# Fitting an antibody Fv to a DUF1491 domain-containing protein

This site on a DUF1491 domain-containing protein poses a mixed chemical problem. Its strands and connecting loop present backbone groups and charged side chains beside methionine and valine. A binder has to cover the nonpolar surface while replacing the hydrogen bonds that polar groups give up with water.

Target sequence: MLHELKTEIWVGALIARAQIAGASAYVVKKGDLDVGSVIVKTASLNCPAELLVPSRNMSGDVIFVRFEPNQRLDGSVERSREFAIDQYIQKRIAQDRDLWVVEIEDKHGRNFLIEPVE

Starting Fv: VH: QVQLQESGAELVRPGASVKLSCKASGYLSDKDTINWVKQRPGQGLEWIGNIRPEYLNTNYNQKFKDKATLTVDKSSNTAYIQLSSPTSEDSAVYYCTRARGNTSYWGQGTTLTVSA VL: DIQLTQSPALMSASPGEKVTMTCSASSSFNNVYWYQQKPRSSPKPWIYLTSRLSSGVPARFSGSGSGTSYSLTISSMEAEDAATYYCQQVEYYPRTFGGGTKLELK

In silico complex, binder last:
């Protein structure tokens, strides 16, 4: 799917699906218009934050994978899930200038991806 | 429950074109790509190519581009691989495979023997 | 084409031993996939996305790696683990498999 469409068009379609359903969707960081990779953050008042990262299943079809942040349990200090997600996003932005970051805010925590989410 | 049923063993003469089938049962989308894999006796796995039923688009390993033709009959949920001008080098087990989510499904394999 | 080289091609382990096999790539990719195959059987999905175990795979198996170097580890060998293991990449065309590591029970 992503490899068949220019990234800008794919991102526009995602945002349109979200907006039609009444969610807010933003491009937080614009990447390469044609071939940039896209990561999708979802957040809302009522749902835990998630980050969806593109990958492939065993047949090579595009999927998205839920990012699972490591939680440190050294003593009493723990980091929140959203903080860990935001730290990962900043590292990815620094590593990949072609990366797109899209944020979706939906009261039901929907991501509006048409690809499978694992 | 998804299952992939491949056609039965084939014994063919050199040059006699052969068509192997892979029928899916259970729920699979036309977006679930079908891959074909070759395994010669006692050897490893070799990717032949794939076909996505949605638009029937194909990708071939260049090694098999002039050997294999991949097709799908959407109405019967059946994928096919046709092997042109078989030689003894084509004697192998042929697998079809598809994935949905975290699960990969493989057919049982079709043994093709090309005899003199 | 991305060539995947598995090492060793053949190895033996006694029950309880730790087993590690490797899959090296001629160029970088993000995730490796592993299959287990026993004689006269189709390959079984074993590890996907480098480190995630397929359904029914015992917890003694683990996967790791990145870039051009990946590994599959069995923390404690069991008799049923004797099989041939293949790695695969599915990010670039043509899709490619490693040559396999045959693991035998000593």
């Amino acid at each position: 799917m992503l490899h068949e469409l220019k990234t800008e068009i794919w991102v526009g379609a995602l945002i349109a699906r979200a907006q039609i359903a009444g969610a807010s969707a933003y491009v937080v960081k614009k990447g390469d218009l044609d071939v940039g990779s896209v990561i999708v953050k979802t957040a809302s008042l009522n749902c835990p934050a998630e980050l969806l990262v593109p990958s492939r299943n065993m047949s090579g079809d595009v999927i998205f994978v839920r990012f699972e942040p490591n939680q440190r349990l050294d003593g009493s200090v723990e980091r929140s899930r959203e903080f860990a997600i935001d730290q990962y996003i900043q590292k990815r932005i620094a590593q990949d200038r072609d990366l797109w970051v899209v944020e979706i805010e939906d009261k039901h925590g929907r991501n509006f991806l048409i690809e499978p989410v694992e | 429950q998804v299952q992939l049923q491949e056609s039965g063993a084939e014994l063919v003469r050199p040059g006699a074109s052969v068509k192997l089938s892979c029928k899916a049962s259970g729920y699979l989308s036309d977006k679930d790509t079908i891959n074909w894999v070759k395994q010669r006796p006692g050897q490893g796995l070799e990717w032949i190519g794939n076909i996505r039923p949605e638009y029937l688009n194909t990708n071939y390993n260049q090694k098999f581009k002039d050997k294999a033709t991949l097709t799908v009959d959407k109405s019967s949920n059946t994928a096919y691989i046709q092997l042109s001008s078989p030689t003894s080098e084509d004697s192998a087990v042929y697998y079809c495979t598809r994935a949905r989510g975290n699960t990969s499904y493989w057919g049982q394999g079709t043994t093709l023997t090309v005899s003199a | 084409d991305i060539q995947l080289t598995q090492s060793p091609a053949l190895m033996s382990a006694s029950p309880g031993e730790k087993v590690t096999m490797t899959c090296s790539a001629s160029s970088s990719f993000n995730n490796v996939y592993w299959y287990q195959q026993k004689p006269r059987s189709s390959p079984k999905p074993w590890i996907y996305l480098t480190s995630r175990l397929s359904s029914g795979v015992p917890a003694r198996f683990s996967g790791s790696g990145s870039g051009t170097s990946y590994s599959l580890t069995i923390s404690s060998m069991e008799a049923e683990d004797a099989a041939t293991y293949y790695c695969q990449q599915v990010e670039y065309y043509p899709r490619t498999f490693g040559g396999g590591t045959k693991l035998e029970l000593k």

All structures here are predicted, and the binding outcomes are computed from them rather than measured. Numbering is sequential along each chain, and binder residues are labelled heavy or light.

In the starting model, light Tyr33, Tyr35, Pro45 and Tyr48 and heavy Ser104 surround target Met58. Heavy Thr33 hydrogen-bonds to target Asp61. Like charges sit close in two places: heavy Asp32 near target Asp61, and light Arg95 near target Arg56.

## Candidate 1: heavy Arg52 to Lys

Heavy Arg52, in CDR-H2, only grazes target Met1 and Asp61. The Lys variant is predicted to bind more tightly than the starting design and becomes the running best.

Lys just reaches target Glu4 and Asp61, and light Arg95 loses its hydrogen bond to the backbone of target Gly60. These contacts do not explain the gain.

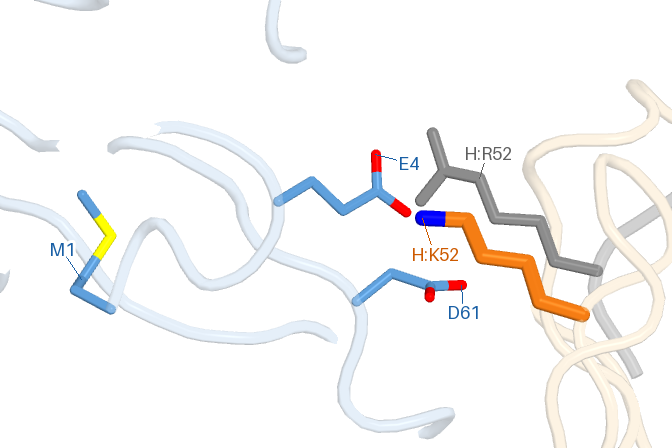
Heavy Arg52 (gray) to Lys (orange), with target Met1, Glu4 and Asp61 (blue). Each close-up shows one of several predicted models, with close polar atoms joined by dashes; the discussion ignores those that don't recur across predictions.

## Candidate 2: light Leu49 to Phe

Light Leu49, in CDR-L2, rests against target Val65. If it becomes Phe, predicted binding is poorer, so Leu stays.

The ring contacts target Ser55, Ile63 and Val65, and hydrogen bonds appear elsewhere, but light Tyr48 leaves target Met58. The added bulk may disturb neighbouring packing.

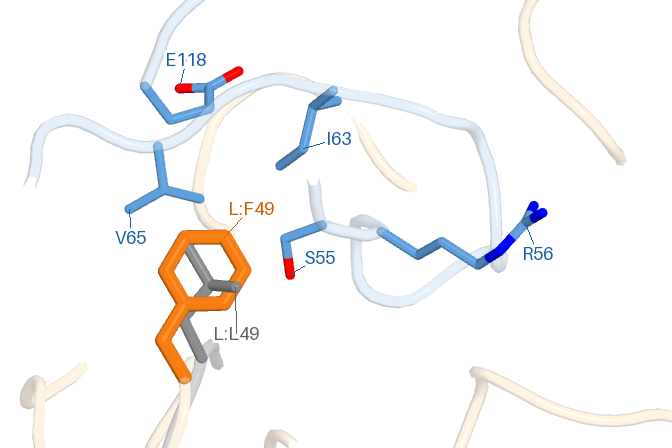
Light Leu49 to Phe, with target Ser55, Ile63 and Val65.

## Candidate 3: heavy Ala99 to Gly; light Tyr33 to Trp

Heavy Ala99, in CDR-H3, touches target Asn57 and Ser59, bonding to the latter through its own backbone. Light Tyr33, in CDR-L1, contacts target Met58 and hydrogen-bonds to the target Arg56 backbone. With both mutations, modelled binding goes up, and both are kept.

The pose shifts. Trp covers target Asn57 and Met58, Gly makes little contact, and the heavy Gly101 backbone bonds to target Met58 and Ser59. Target Asp61 loses its bonds to heavy Thr33 but escapes the like charge of heavy Asp32. A broader ring and a trimmed CDR-H3 may seat the target loop better, though neither mutation can be credited alone.

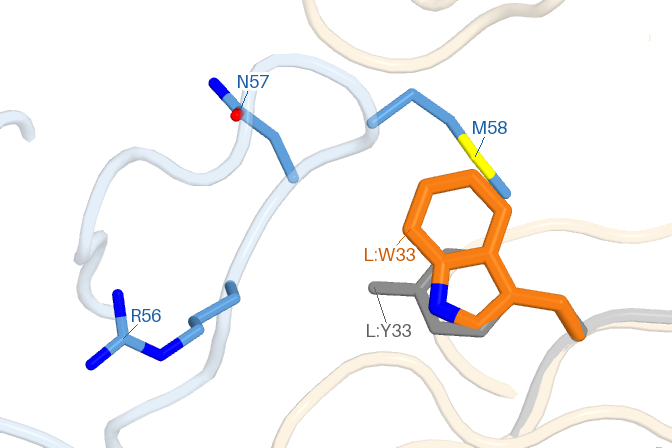
Light Tyr33 to Trp, with target Arg56, Asn57 and Met58, the old binder overlaid on the new pose.

## Candidate 4: heavy Gly99 to Ala, Ser104 to Leu; light Phe29 to Tyr, Arg52 to Ser

Heavy Gly99 and Ser104 brush target Met58, light Phe29 brushes target Arg92, and light Arg52 hydrogen-bonds to the target Glu118 backbone. This variant is predicted to bind far less tightly than the running best and is dropped.

Ala and Leu meet target Met58 in a shifted pose, but Tyr and Ser find no steady partner, and light Glu91 loses its bond to target Ser55. The light-chain losses probably outweigh the new packing.

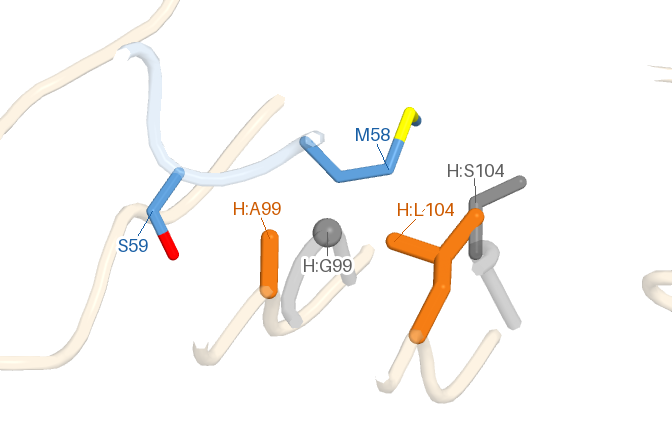
Heavy Gly99 to Ala and Ser104 to Leu, with target Met58 and Ser59.

## Candidate 5: light Val90 to Leu

Light Val90, in CDR-L3, lies against target Met58. With Leu there, binding is expected to be poorer, so Val stays.

Leu keeps that contact, but light Trp33 moves from target Asn57 to Arg56, and the light Glu91 backbone loses its bond to target Arg56. In this setting, the longer side chain may displace its neighbours.

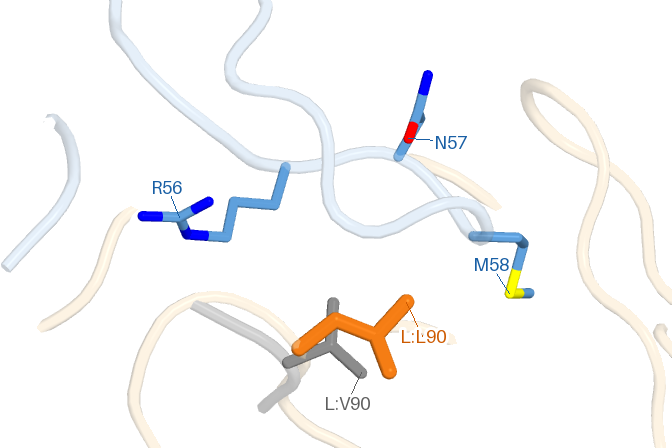
Light Val90 to Leu, with target Arg56, Asn57 and Met58.

## Candidate 6: light Asn30 to Gln

Light Asn30, in CDR-L1, touches target Val53 and Pro54 and hydrogen-bonds to target Arg92 and the Pro54 backbone. If Gln replaces it, computed binding falls sharply, and the mutation is discarded.

Gln retains target Val53 and Arg92 and bonds to target Tyr88, which light Ser66 no longer touches. The extra methylene probably carries the amide past the target Pro54 backbone.

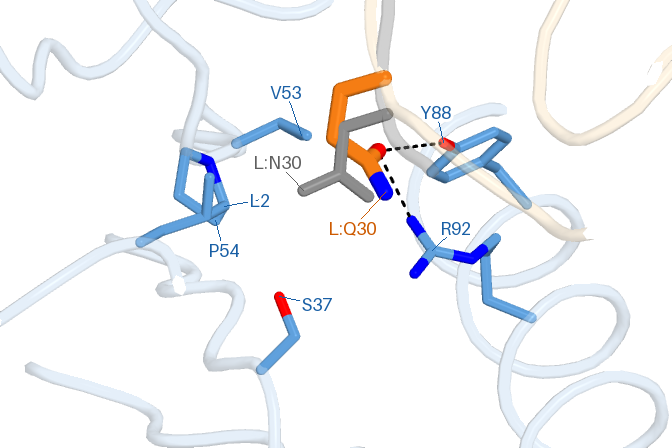
Light Asn30 to Gln, with target Val53, Pro54, Tyr88 and Arg92.

## Candidate 7: heavy Asn102 to Ser

Heavy Asn102, in CDR-H3, hydrogen-bonds to target Glu118. The Ser variant is predicted to bind about as tightly as the running best, which stands.

The hydroxyl makes the same bond, suggesting that either small polar group serves. Elsewhere, light Tyr92 gains a bond to the target Met1 backbone while heavy Gly101 loses one to target Ser59.

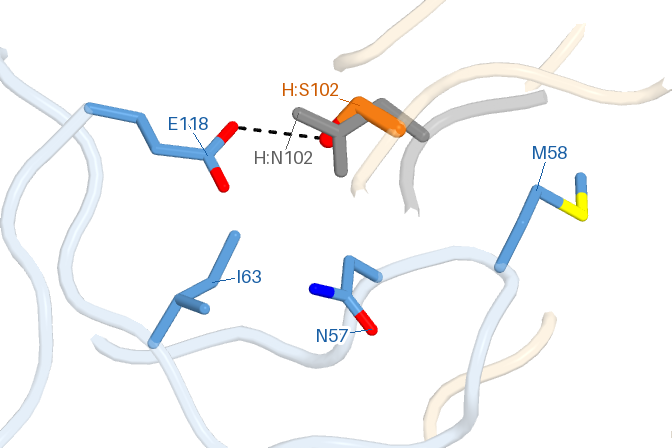
Heavy Asn102 to Ser, with target Asn57, Met58 and Glu118.

## Candidate 8: heavy Gly99 to Gln, Gly101 to Leu; light Asn30 to Phe, Arg52 to Asp

Both heavy glycines lie by target Met58 and Ser59. Light Asn30 bonds to target Pro54 and Arg92, and light Arg52 to target Glu118. With these mutations, predicted binding is far poorer, and none is kept.

No reliable pose emerges. Crowding of the target loop, loss of the amide and an acid near target Glu118 are all plausible causes.

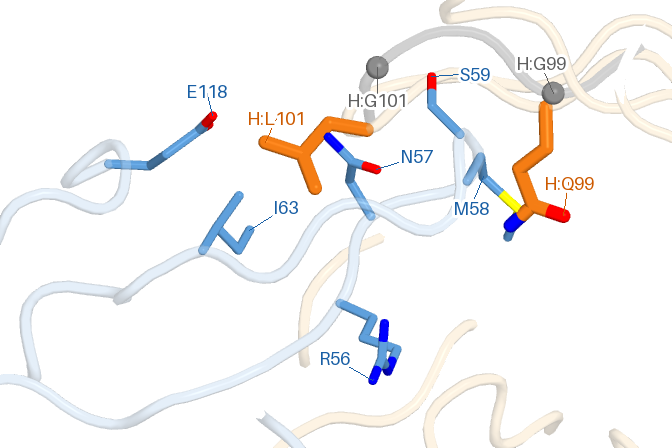
Heavy Gly99 to Gln and Gly101 to Leu, overlaid on the earlier pose with target Asn57, Met58 and Ser59.

## Candidate 9: heavy Gly101 to Ser, Asn102 to Ser; light Asn31 to Tyr, Val90 to Thr

Heavy Gly101 bonds to target Met58 and Ser59, and heavy Asn102 to target Glu118. Light Asn31, in CDR-L1, touches target Ser55, and light Val90 touches target Met58. When all are applied, modelled binding rises, giving a new running best.

Tyr spreads over target Val53, Ser55 and Val65. Thr, shaped like Val but bearing a hydroxyl, keeps target Met58 and bonds to the target Arg56 backbone. Heavy Ser101 retains the backbone pairing with target Met58, while heavy Ser102 has no steady partner. Light Arg95 gains a bond to the target Asn57 backbone.

Aromatic coverage and new backbone bonds may outweigh some packing lost at light Asn30, Trp33 and Leu49, but the credit belongs to the set.

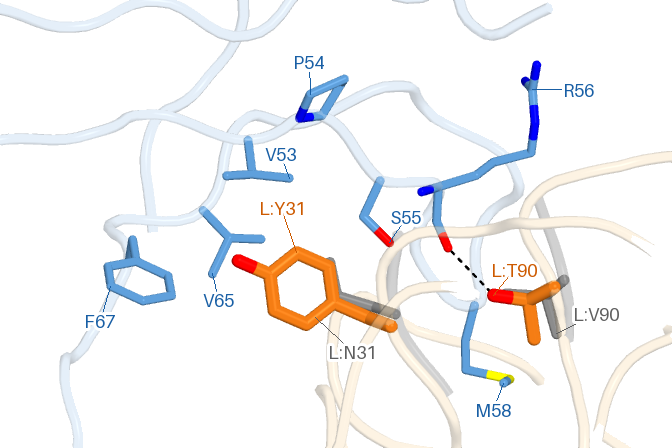
Light Asn31 to Tyr and Val90 to Thr, with target Val53, Ser55, Arg56, Met58 and Val65.

## Candidate 10: heavy Ser101 to Gly; light Thr90 to Leu

Heavy Ser101 and light Thr90 bond to the target backbone at Met58 and Arg56, respectively. The variant is computed to bind about as tightly as the running best and is not adopted.

Gly keeps the backbone pairing. Leu lies against target Arg56 and Met58, perhaps offsetting the hydrogen bonds lost here and at light Arg95. The Thr hydroxyl therefore seems dispensable, and the cost of Leu appears to depend on its surroundings.

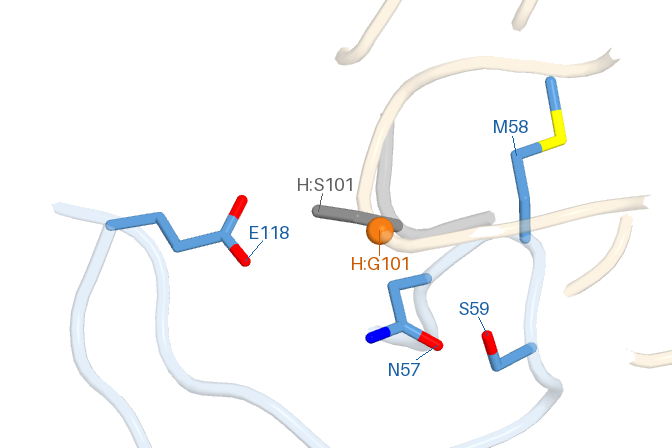
Heavy Ser101 to Gly, with target Asn57, Met58 and Ser59.

## Candidate 11: heavy Lys52 to Thr; light Leu49 to Met

Heavy Lys52 now bonds to the target Ser59 backbone, and light Leu49 contacts target Val65. If both change, binding is expected to be much poorer, so both stay.

The Fv docks differently, with Thr lacking steady contact and Met skimming target Arg56. Thr may be too short for the bond, or flexible Met may fit less well than Leu.

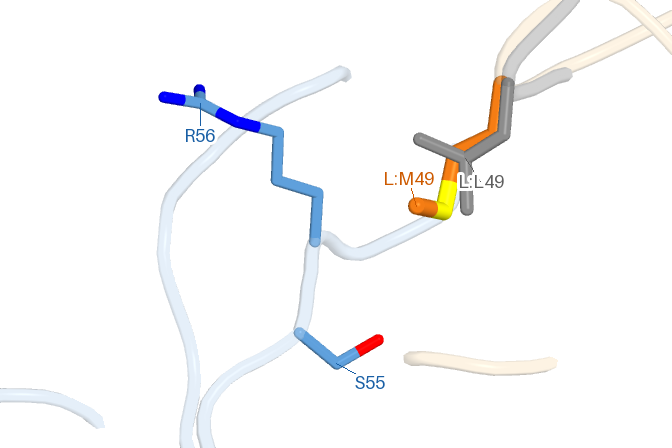
Light Leu49 to Met, with target Ser55 and Arg56, the old binder overlaid on the new pose.

## Candidate 12: heavy Gly99 to Leu; light Leu49 to Ile, Glu91 to Arg, Arg95 to Tyr

Heavy Gly99 grazes the target loop, and light Leu49 touches target Val65. In CDR-L3, light Glu91 bonds to target Ser55 and Arg56, and light Arg95 to target Asn57. With this set, predicted binding drops steeply, and the running best stands.

The pose is too uncertain to assign contacts. A new positive charge near target Arg56, or bulk at heavy position 99, could contribute.

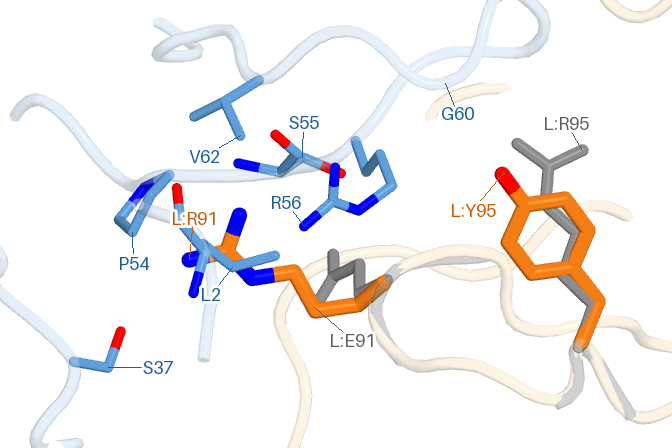
Light Glu91 to Arg and Arg95 to Tyr, overlaid on the earlier pose with target Leu2, Ser55 and Arg56.

## Candidate 13: heavy Ser101 to Gly; light Asn30 to Gln

Heavy Ser101 pairs with the target Met58 backbone, and light Asn30 bonds to target Pro54 and Arg92. The variant is predicted to bind less tightly than the running best and is set aside.

Gln again trades target Pro54 for Tyr88. Gly loses the backbone pairing, and heavy Lys52 releases target Ser59. Gln is the likelier cause, since it is also unfavorable alone.

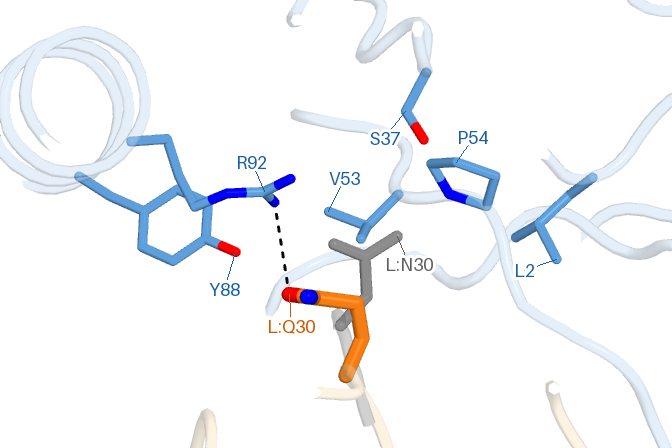
Light Asn30 to Gln, with target Pro54, Tyr88 and Arg92.

## Candidate 14: heavy Ser104 to Tyr; light Tyr31 to Val

Heavy Ser104 touches target Met58, while light Tyr31 spans target Val53, Ser55 and Val65. If both are mutated, modelled binding is poorer, and neither change is kept.

The new Tyr still meets target Met58, but Val reaches only target Val65. The lost strand coverage may cost more than new bonds from heavy Asn35 and Gly99 to the target loop return.

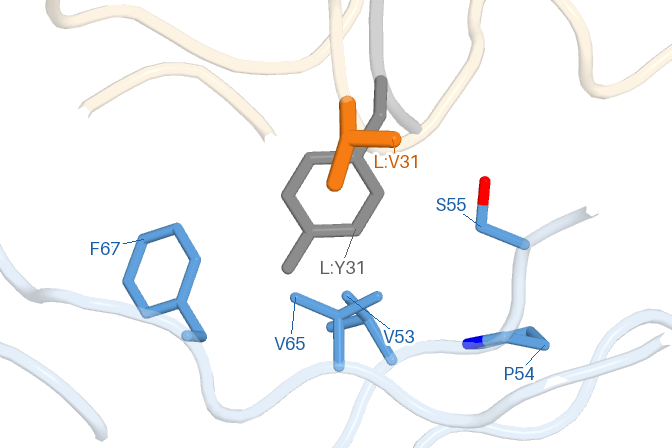
Light Tyr31 to Val, with target Val53, Ser55 and Val65.

## Candidate 15: heavy Lys31 to Ser, Ser101 to Gln; light Thr90 to Glu, Tyr93 to Asn

Heavy Lys31, in CDR-H1, grazes target Ser59. Heavy Ser101 and light Thr90 engage target Met58, and light Tyr93 lies against target Arg56. With these mutations, computed binding goes far down, and the set is dropped.

The Fv moves to another surface, with Gln bonding to target Gln19 and Asn meeting target Tyr26 and Val27. Ser and Glu make only glancing contacts. A carboxylate beside nonpolar target Met58 may disfavor the original pose.

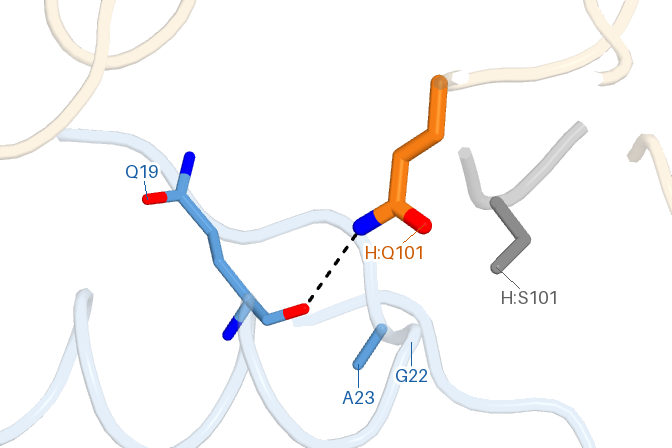
Heavy Ser101 to Gln, with target Gln19, Gly22 and Ala23, the old binder overlaid on the new pose.

## Candidate 16: heavy Ser104 to Ala; light Tyr31 to Asn, Val32 to Ser, Trp33 to Tyr

Heavy Ser104 and light Trp33 flank target Met58, light Tyr31 covers the target strands, and light Val32 has no steady contact. This variant is predicted to bind far less tightly than the running best, which is retained.

No dependable pose results. Shrinking both CDR-L1 aromatics may remove packing, and replacing Val could unsettle that loop.

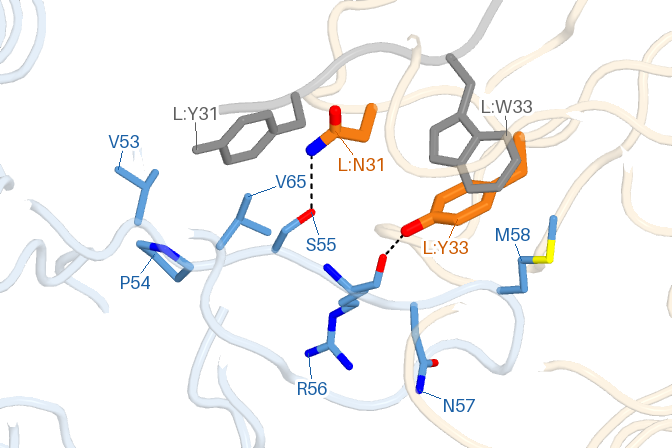
Light Tyr31 to Asn and Trp33 to Tyr, with target Val53, Ser55, Met58 and Val65.

## Candidate 17: heavy Gly99 to Lys; light Arg52 to Pro

Heavy Gly99 brushes target Met58 and Ser59, and light Arg52 bonds to the target Glu118 backbone. If both change, expected binding is much poorer, and neither mutation is carried forward.

The Fv cannot be placed reliably. Lys may crowd the target loop, while Pro cannot donate Arg's hydrogen bond and may distort CDR-L2.

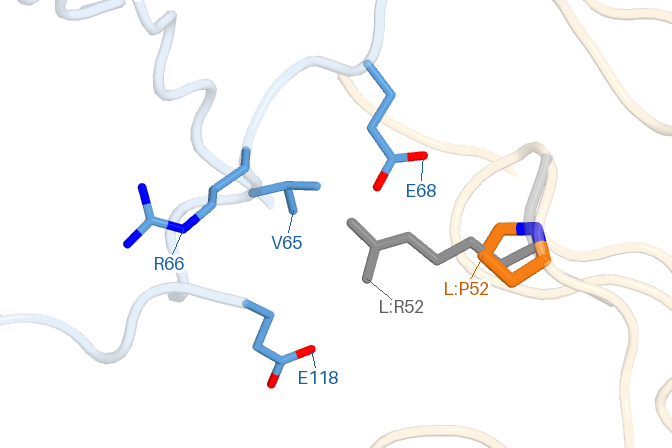
Light Arg52 to Pro, overlaid on the earlier pose with target Val65, Arg66, Glu68 and Glu118.

## The resulting design

Candidate 9 is the overall best, with far better predicted binding than the start and a moderately confident interface. It carries heavy Lys52, Gly99, Ser101 and Ser102, and light Tyr31, Trp33 and Thr90.

Final Fv: VH: QVQLQESGAELVRPGASVKLSCKASGYLSDKDTINWVKQRPGQGLEWIGNIKPEYLNTNYNQKFKDKATLTVDKSSNTAYIQLSSPTSEDSAVYYCTRGRSSTSYWGQGTTLTVSA VL: DIQLTQSPALMSASPGEKVTMTCSASSSFNYVWWYQQKPRSSPKPWIYLTSRLSSGVPARFSGSGSGTSYSLTISSMEAEDAATYYCQQTEYYPRTFGGGTKLELK

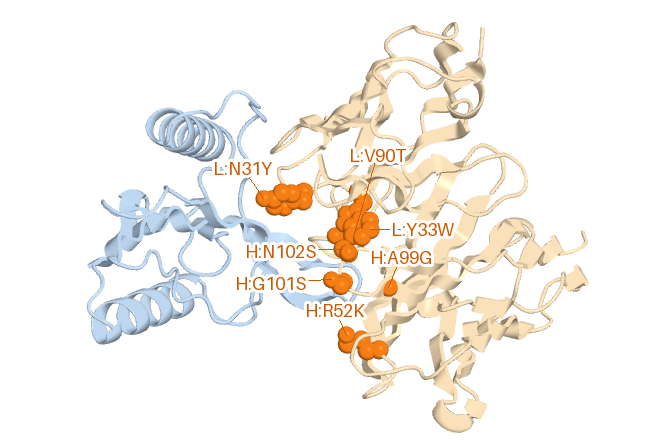
The whole final complex, with the target pale blue, the binder pale orange and side chains that differ from the start as orange spheres.

## What this target wants

The predictions favor enclosing target Met58 while hydrogen-bonding to the backbone around it. Light Trp33, light Thr90 and heavy Ser104 supply the packing. Light Thr90 and Arg95 and heavy Thr33, Lys52 and Ser101 bond along the target backbone from Arg56 to Ser59. Heavy position 101 works through its own backbone, so either Ser or Gly can serve.

Along the strands, the models favor a short amide at light position 30, a broad aromatic at light 31 and Leu at light 49. They also retain light Glu91 by target Ser55 and light Arg52 by target Glu118.

The clearest things to avoid are Gln at light 30 and Phe at light 49, each unfavorable alone despite making new contacts. Large side chains at heavy 99, an acid at light 90 and charge reversals at light 52 or 91 also look unfavorable, though that evidence comes only from combined mutations.